# Fitting a helical minibinder to a cupin's strands and loops

A binder for this site must lay helices across beta strands and loops where greasy side chains sit among polar groups. Covering the greasy surface can release ordered water, but any polar group covered along with it needs a new partner. The target is a cupin type-2 domain-containing protein from the leotiomyceta fungi, and the binder is a 72-residue helical miniprotein. All structures and effects on binding here are computed predictions, not measurements.

Target sequence: MSVKRSIIASTPLPLLPGYENRLIRLEFPPGVEGAVHSHPVIGLGYVVSGEHYSQWEGGEMEYYKAGDMFLDRALEKHVHTSNPSKTEPLVIIISYVIKIGEANITAL

Starting binder: SDEIKDKAIEKLIKFIRKLAKKLGSKEVEEYAEEAIENAKELAKKNKDKAIIILIPTASELLQLLKFKIMNQ

This is the structural model for those sequences.
């Protein structure tokens, strides 16, 4: 089982021409760990339901639960992302402010 | 729960206002307050919809502030 990913909204930005706000929904099935990756821009995330572990290269393991906000860092290696629950899916949404047409994730 | 979502909405509103004030633009503050008003209205029916408005709003202001700081 892998991370399920969809774009739930893309909205042009009145304050930043040429950019869009891209809202991504991620679902981690029970026990799933995401692949190592990086992002070209920051992302503001929110845990809709479940629990989330996150670690950036050189940093400590971060823990988030439903209702928590978190930041995805730009240009840093996201070395660990996971759903620790063996029974419940993790659902998060993340907003990226990004140039129209640019990918929000880079596989590593 | 509704309590978790209420706290998240309150935190997002405070964060948005803080970001808008730091940006120091009347246009940005008006934009932020319109988004907050819309989110508060939606929260009467569906708090998830309010959060879906507030997260992107906070994200945009945060990115604008990052650009301002990086260009100083």
């Amino acid at each position: 089982m892998s991370v399920k990913r969809s774009i739930i909204a893309s909205t042009p930005l009145p304050l930043l021409p040429g950019y869009e706000n891209r809202l991504i929904r991620l679902e981690f099935p029970p026990g799933v760990e995401g692949a190592v990756h990086s992002h070209p821009v920051i992302g503001l995330g929110y845990v809709v339901s479940g629990e989330h572990y996150s670690q950036w290269e050189g940093g400590e393991m971060e823990y988030y639960k439903a209702g928590d906000m978190f930041l995805d860092r730009a240009l840093e290696k996201h070395v660990h992302t996971s759903n620790p629950s063996k029974t419940e899916p993790l659902v998060i949404i993340i907003s990226y402010v990004i140039k129209i047409g640019e990918a929000n994730i880079t596989a590593l | 729960s509704d309590e978790i979502k209420d706290k998240a909405i309150e935190k997002l509103i405070k964060f948005i206002r803080k970001l808008a004030k730091k940006l120091g633009s009347k246009e940005v503050e008006e934009y932020a307050e319109e988004a907050i008003e819309n989110a508060k209205e939606l929260a009467k029916k569906n708090k998830d919809k309010a959060i879906i408005i507030l997260i992107p709003t906070a994200s945009e202001l945060l990115q604008l502030l990052k650009f301002k700081i990086m260009n100083q």

Every swap is in the binder, and each trial is built on, and compared with, the best design so far.

## Trial 1: S59E

Binder S59, in helix 3, rests against target L44 and hydrogen-bonds to target S95, including its backbone. Swapping it for glutamate is predicted to diminish binding sharply. The binder no longer has a reliable placement on the target. Probably a long, charged side chain cannot fit where the small hydroxyl sat. The swap is dropped.

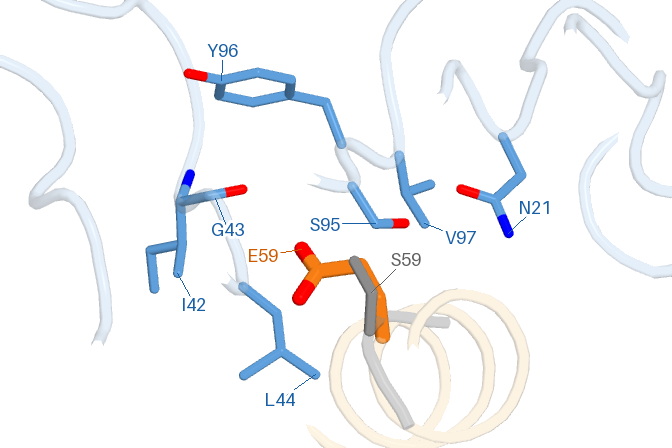
S59E near target N21, L44 and S95, with the old side chain in gray, the new one in orange and target residues in blue. Throughout, dashed lines are the polar contacts of just the one model drawn; only those that persist from model to model count as bonds in the text.

## Trial 2: L62F

L62, also in helix 3, only grazes target I42 and L71. With phenylalanine here, the design is expected to be a much weaker binder. The ring does settle against both residues, so the contacts do not explain the loss. Its bulk may disturb how the helix sits, and leucine stays.

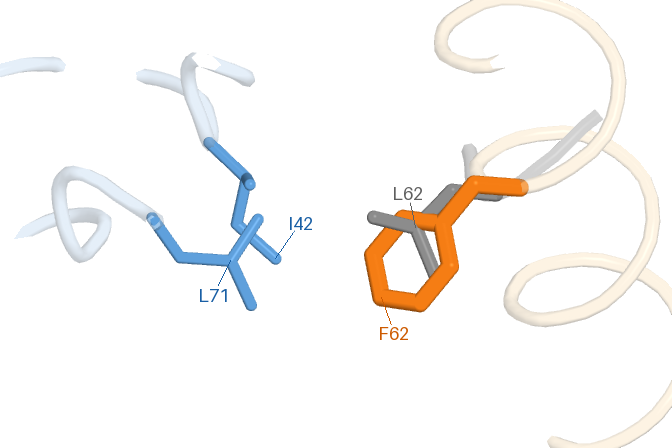
L62F beside target I42 and L71.

## Trial 3: E27F and P56I

E27 in helix 2 brushes target L15. P56 in helix 3 lies against target L23 and makes a backbone hydrogen bond to target N21. The double swap is predicted to bind far worse, and no dependable bound arrangement emerges. Isoleucine's branch near the backbone might crowd the strands, or the new ring might upset the loop, but the effects cannot be separated. Neither is kept.

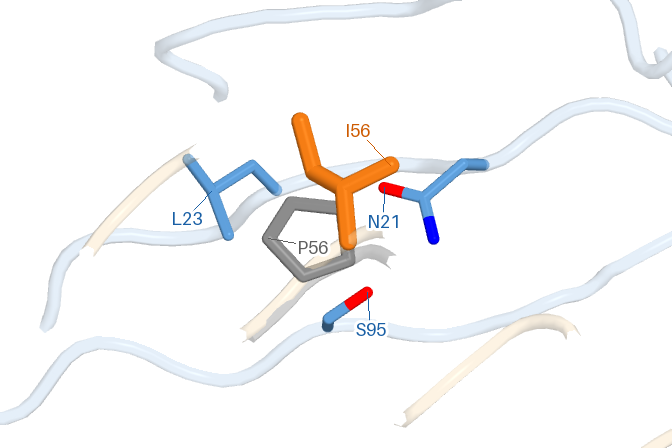
P56I with target N21, L23 and S95.

## Trial 4: S59E and L61I

This trial repeats the swap at S59, the partner of target L44 and S95, and adds one at L61, which has only a glancing contact with target L15. Predicted binding falls steeply, and the binder's position is again uncertain. S59E did as much alone, so little can be learned about L61I. Both are discarded.

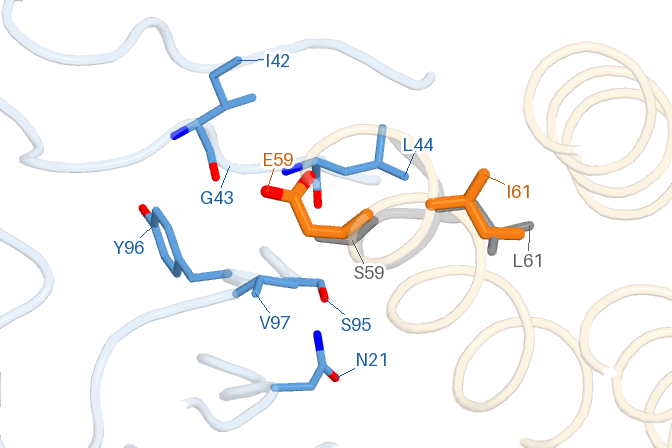
S59E and L61I, shown with target residues including N21, L44, S95 and V97.

## Trial 5: Q63D

Q63 in helix 3 leans on target V97. Aspartate in its place is predicted to diminish binding greatly, leaving no trustworthy model of the complex. A likely reason is that it brings a charge, which is costly to strip of water, up to a nonpolar valine. Glutamine remains.

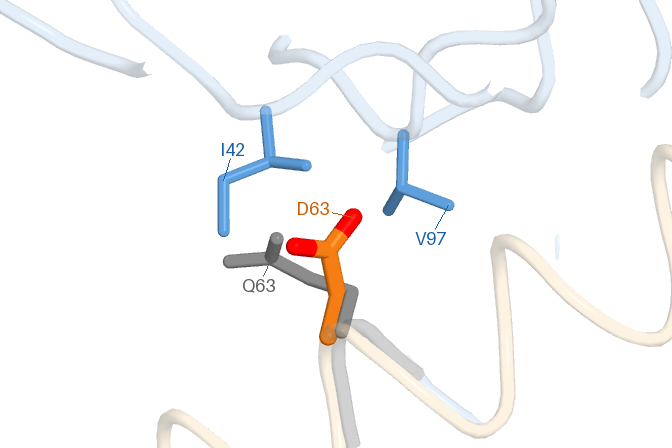
Q63D near target I42 and V97.

## Trial 6: L64A and F67W

Toward the end of helix 3, L64 covers target L15 and L16, while F67 meets target L16 and Y19. The variant is expected to be a weaker binder. Neither new residue keeps a consistent hold on the target. Alanine is probably too short and tryptophan may be too wide, though their shares of the loss are unknown. The pair is set aside.

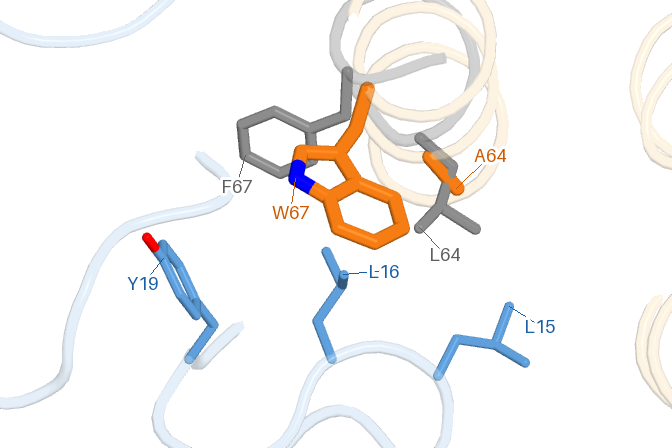
L64A and F67W with target L15, L16 and Y19.

## Trial 7: P56M

Here P56, with its contact to target L23 and backbone hydrogen bond to target N21, is swapped alone. Methionine is predicted to boost binding. It keeps both interactions and also lies against target A9 and N21. Binder I52 now reaches target L23 and binder E60 hydrogen-bonds to target N21, while binder S59 leaves target L44.

A flexible, unbranched side chain plausibly follows the strand surface well, and removing a mid-helix proline may also relax the helix. This becomes the best design so far.

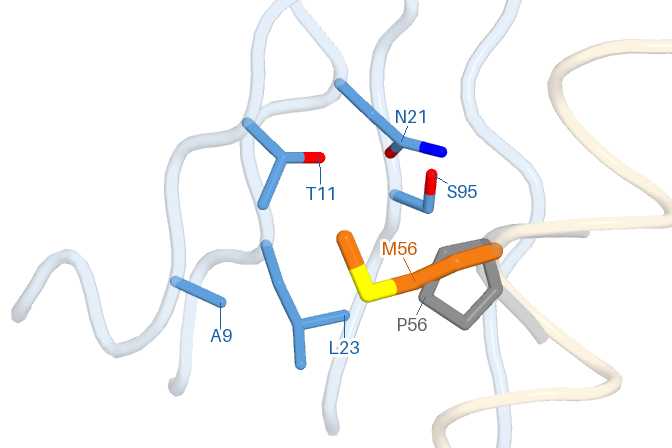
P56M among target A9, T11, N21, L23 and S95.

## Trial 8: F15V and I51V

F15 in helix 1 just reaches target L44, and I51 in helix 3 sits against target Y46. Shrinking both to valine leaves predicted binding about the same. Binder V15 has no lasting target contact, V51 still meets target Y46, and K11 picks up target M69. The lost bulk seems dispensable, but the swaps are not carried forward.

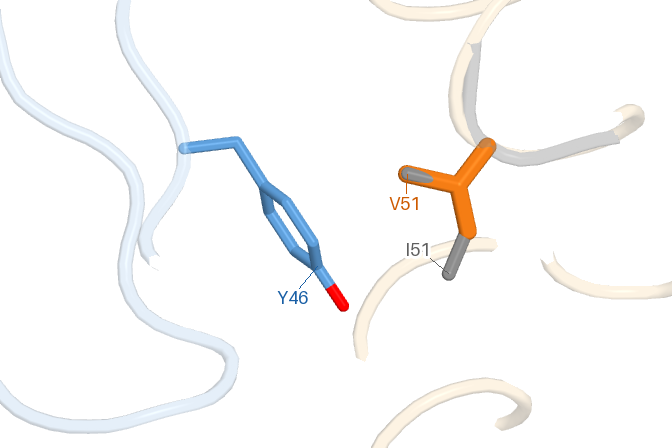
I51V next to target Y46.

## Trial 9: D48L and Q63T

D48, early in helix 3, has no regular partner on the target, and Q63 touches target V97. The design with both swaps is predicted to bind better. Binder L48 meets target V48, and T63 keeps the contact with target V97. Binder K11, E27 and I52 gain target M69, L15 and I93, respectively, while S59 sits less snugly against target S95 but retains its hydrogen bonds.

Leucine may extend the nonpolar interface, and threonine, unlike aspartate, offers the valine a methyl group and no charge. Neither swap can be credited alone. Both enter the best design so far.

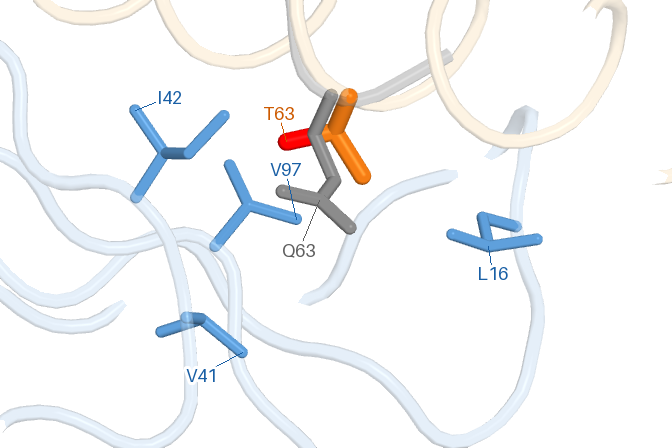
Q63T with target L16, I42 and V97.

## Trial 10: I4V

I4, near the start of helix 1, skims target Y46, A66 and G67. Valine is expected to make little difference to binding. It nestles against target G67, suggesting that either side chain serves at this edge of the site. Isoleucine is retained.

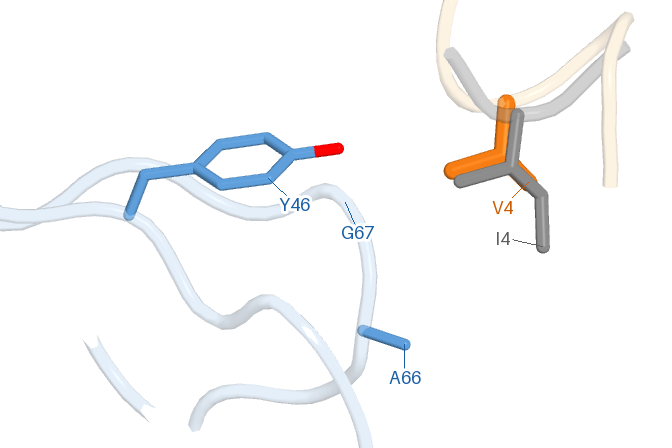
I4V near target Y46, A66 and G67.

## Trial 11: I55D

I55 in helix 3 sits on a patch formed by target L44, Y46 and M69. With aspartate, the design is expected to be a far weaker binder, and its placement becomes unreliable. The swap probably both removes hydrophobic packing and forces a charge into greasy surroundings. It is not kept.

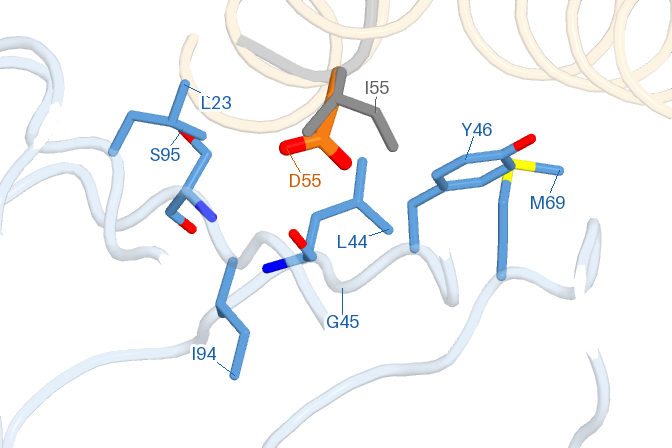
I55D and nearby target residues, including L44, Y46 and M69.

## Trial 12: L48D and M56V

Binder L48 touches target V48, and M56 lies along target N21 and L23. Swapping both is predicted to diminish binding severely. D48 finds no stable partner. V56 keeps its contact and backbone hydrogen bond with target N21 but misses target L23, and binder K11 loses target M69.

Earlier designs tolerated D48, which casts suspicion on the short, branched valine, although this trial does not isolate it. L48 and M56 stay.

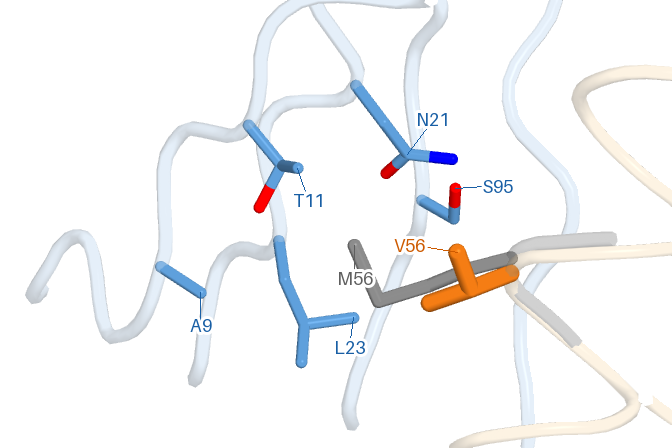
M56V with target A9, N21, L23 and S95.

## Trial 13: I55F

The residue over target L44, Y46 and M69 now goes from isoleucine to phenylalanine. The result is predicted to bind much worse. The ring keeps those neighbors and adds target G45, I93, I94 and S95, and binder S59 regains target L44. However, S59 loses its hydrogen bond to the backbone of target S95, and binder K11 and I52 lose target M69 and I93.

The ring may be too large, making its own contacts at the expense of the fit around it. The swap is dropped.

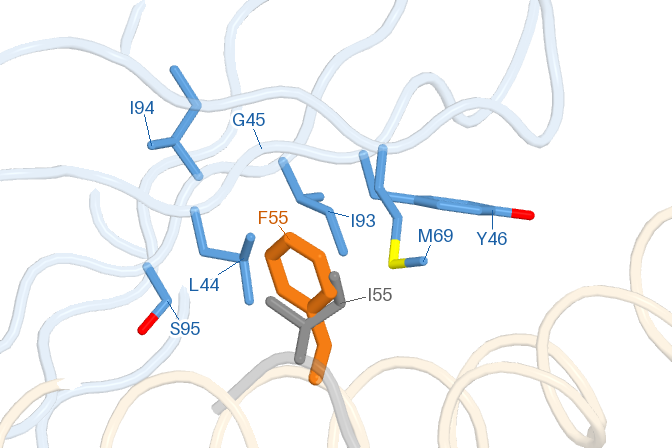
F55 from the I55F swap, among target L44, G45, Y46, M69, I93, I94 and S95.

## Trial 14: M56F and K66L

M56 contacts target N21 and L23, while K66, late in helix 3, lightly touches target I42 and A74. Together the swaps are predicted to diminish binding. F56 keeps methionine's interactions and adds target A9 and S95, and L66 rests on target I42. Yet binder S59 loses its hydrogen bond to the target S95 backbone, E60 loses its bond to target N21, and E27 leaves target L15.

A rigid ring may be crowding the polar contacts, but K66L could contribute too. Neither is adopted.

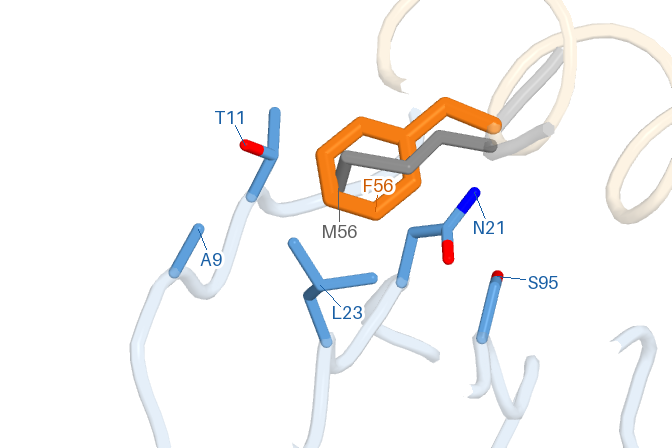
M56F among target A9, N21, L23 and S95.

## Trial 15: I52D and M56N

In helix 3, I52 covers target L23 and I93, and M56 meets target N21 and L23. Making both polar gives what is expected to be a much weaker binder. D52 touches only target L23. N56 leaves that leucine, holds on to target N21 and gains a hydrogen bond to target S95, against which binder S59 also nestles. Binder E60 loses target N21, and E27 loses target L15.

The new hydrogen bond apparently cannot repay the combined loss of nonpolar cover. Both swaps are discarded.

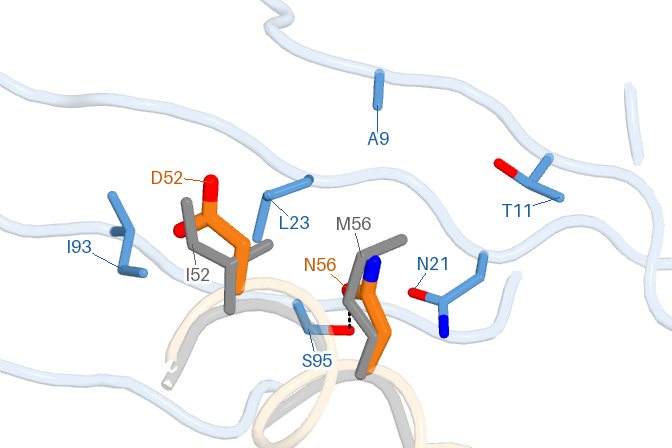
I52D and M56N with target N21, L23, I93 and S95.

## Trial 16: I55L

I55, on the target's L44, Y46 and M69 patch, is swapped for its isomer. Predicted binding is essentially unchanged. Leucine keeps target L44 and Y46 and trades M69 for G45 and I93, while binder E27 loses target L15. Given the aspartate and phenylalanine results, size and nonpolar character seem to matter more here than exact branching. Isoleucine stays.

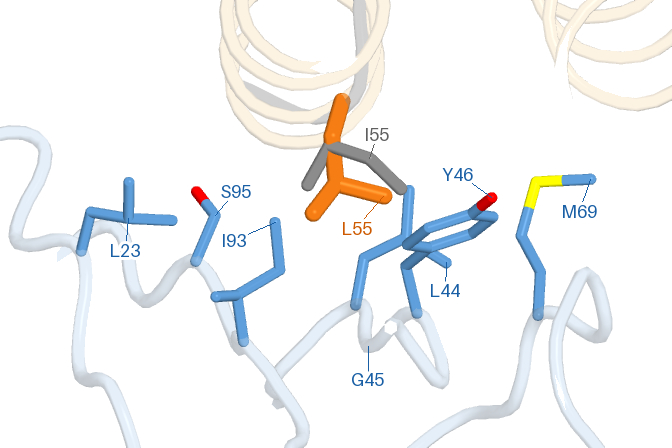
I55L with target L44, G45, Y46, M69 and I93.

## Trial 17: F67M

Binder F67 lies against target L16 and Y19. The methionine variant is predicted to bind about as well. It touches the same residues, so an aromatic ring appears unnecessary if a nonpolar side chain can fit this spot. The swap is not carried forward.

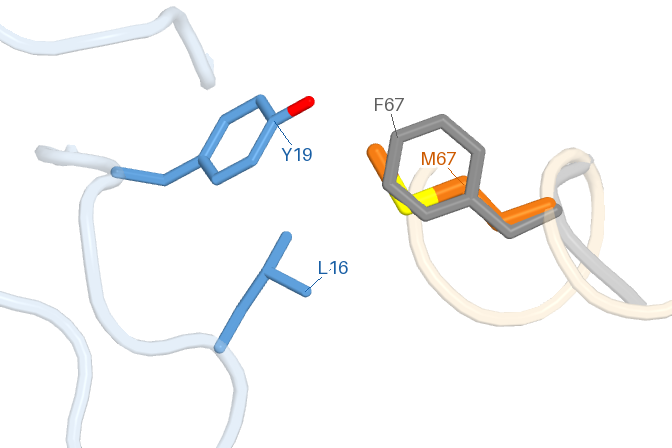
F67M beside target L16 and Y19.

## The resulting design

The best design overall comes from trial 9 and carries D48L, P56M and Q63T. It is predicted to bind far better than the starting design, with a confidently modelled interface.

Final binder: SDEIKDKAIEKLIKFIRKLAKKLGSKEVEEYAEEAIENAKELAKKNKLKAIIILIMTASELLTLLKFKIMNQ

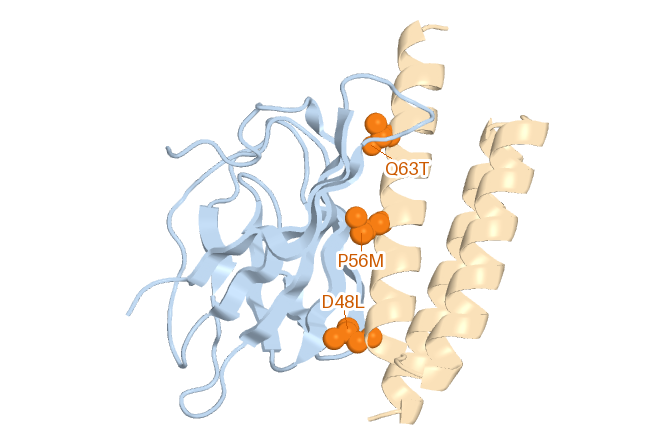
The final complex, with the target in pale blue, the binder in pale orange and the side chains that differ from the start as orange spheres.

## What this target wants from a binder

The predictions favor an interface carried by helix 3, with nonpolar side chains of moderate size. Binder position 55 suits isoleucine or leucine over target L44 and Y46. Position 56 does best with methionine along target N21 and L23, supported by I52 over target L23 and I93. Beside them, small S59 hydrogen-bonds to target S95, and E60 to target N21.

Farther out, the predictions favor leucine at 48 against target V48 together with uncharged threonine at 63 against target V97. Binder L64 covers target L15, and phenylalanine or methionine at 67 meets target L16 and Y19. Helices 1 and 2 add contacts with target Y46, M69, P14 and L15, and valine is tolerated at binder positions 4, 15 and 51.

The swaps most clearly predicted to hurt binding put an acidic side chain at 55, 59 or 63, or phenylalanine at 55 or 62. Isoleucine, valine, asparagine and phenylalanine at 56 also look risky, though each was tried only alongside another swap. Extra contacts are no guarantee, and the predictions favor side chains that fill the available space while leaving neighboring hydrogen bonds intact.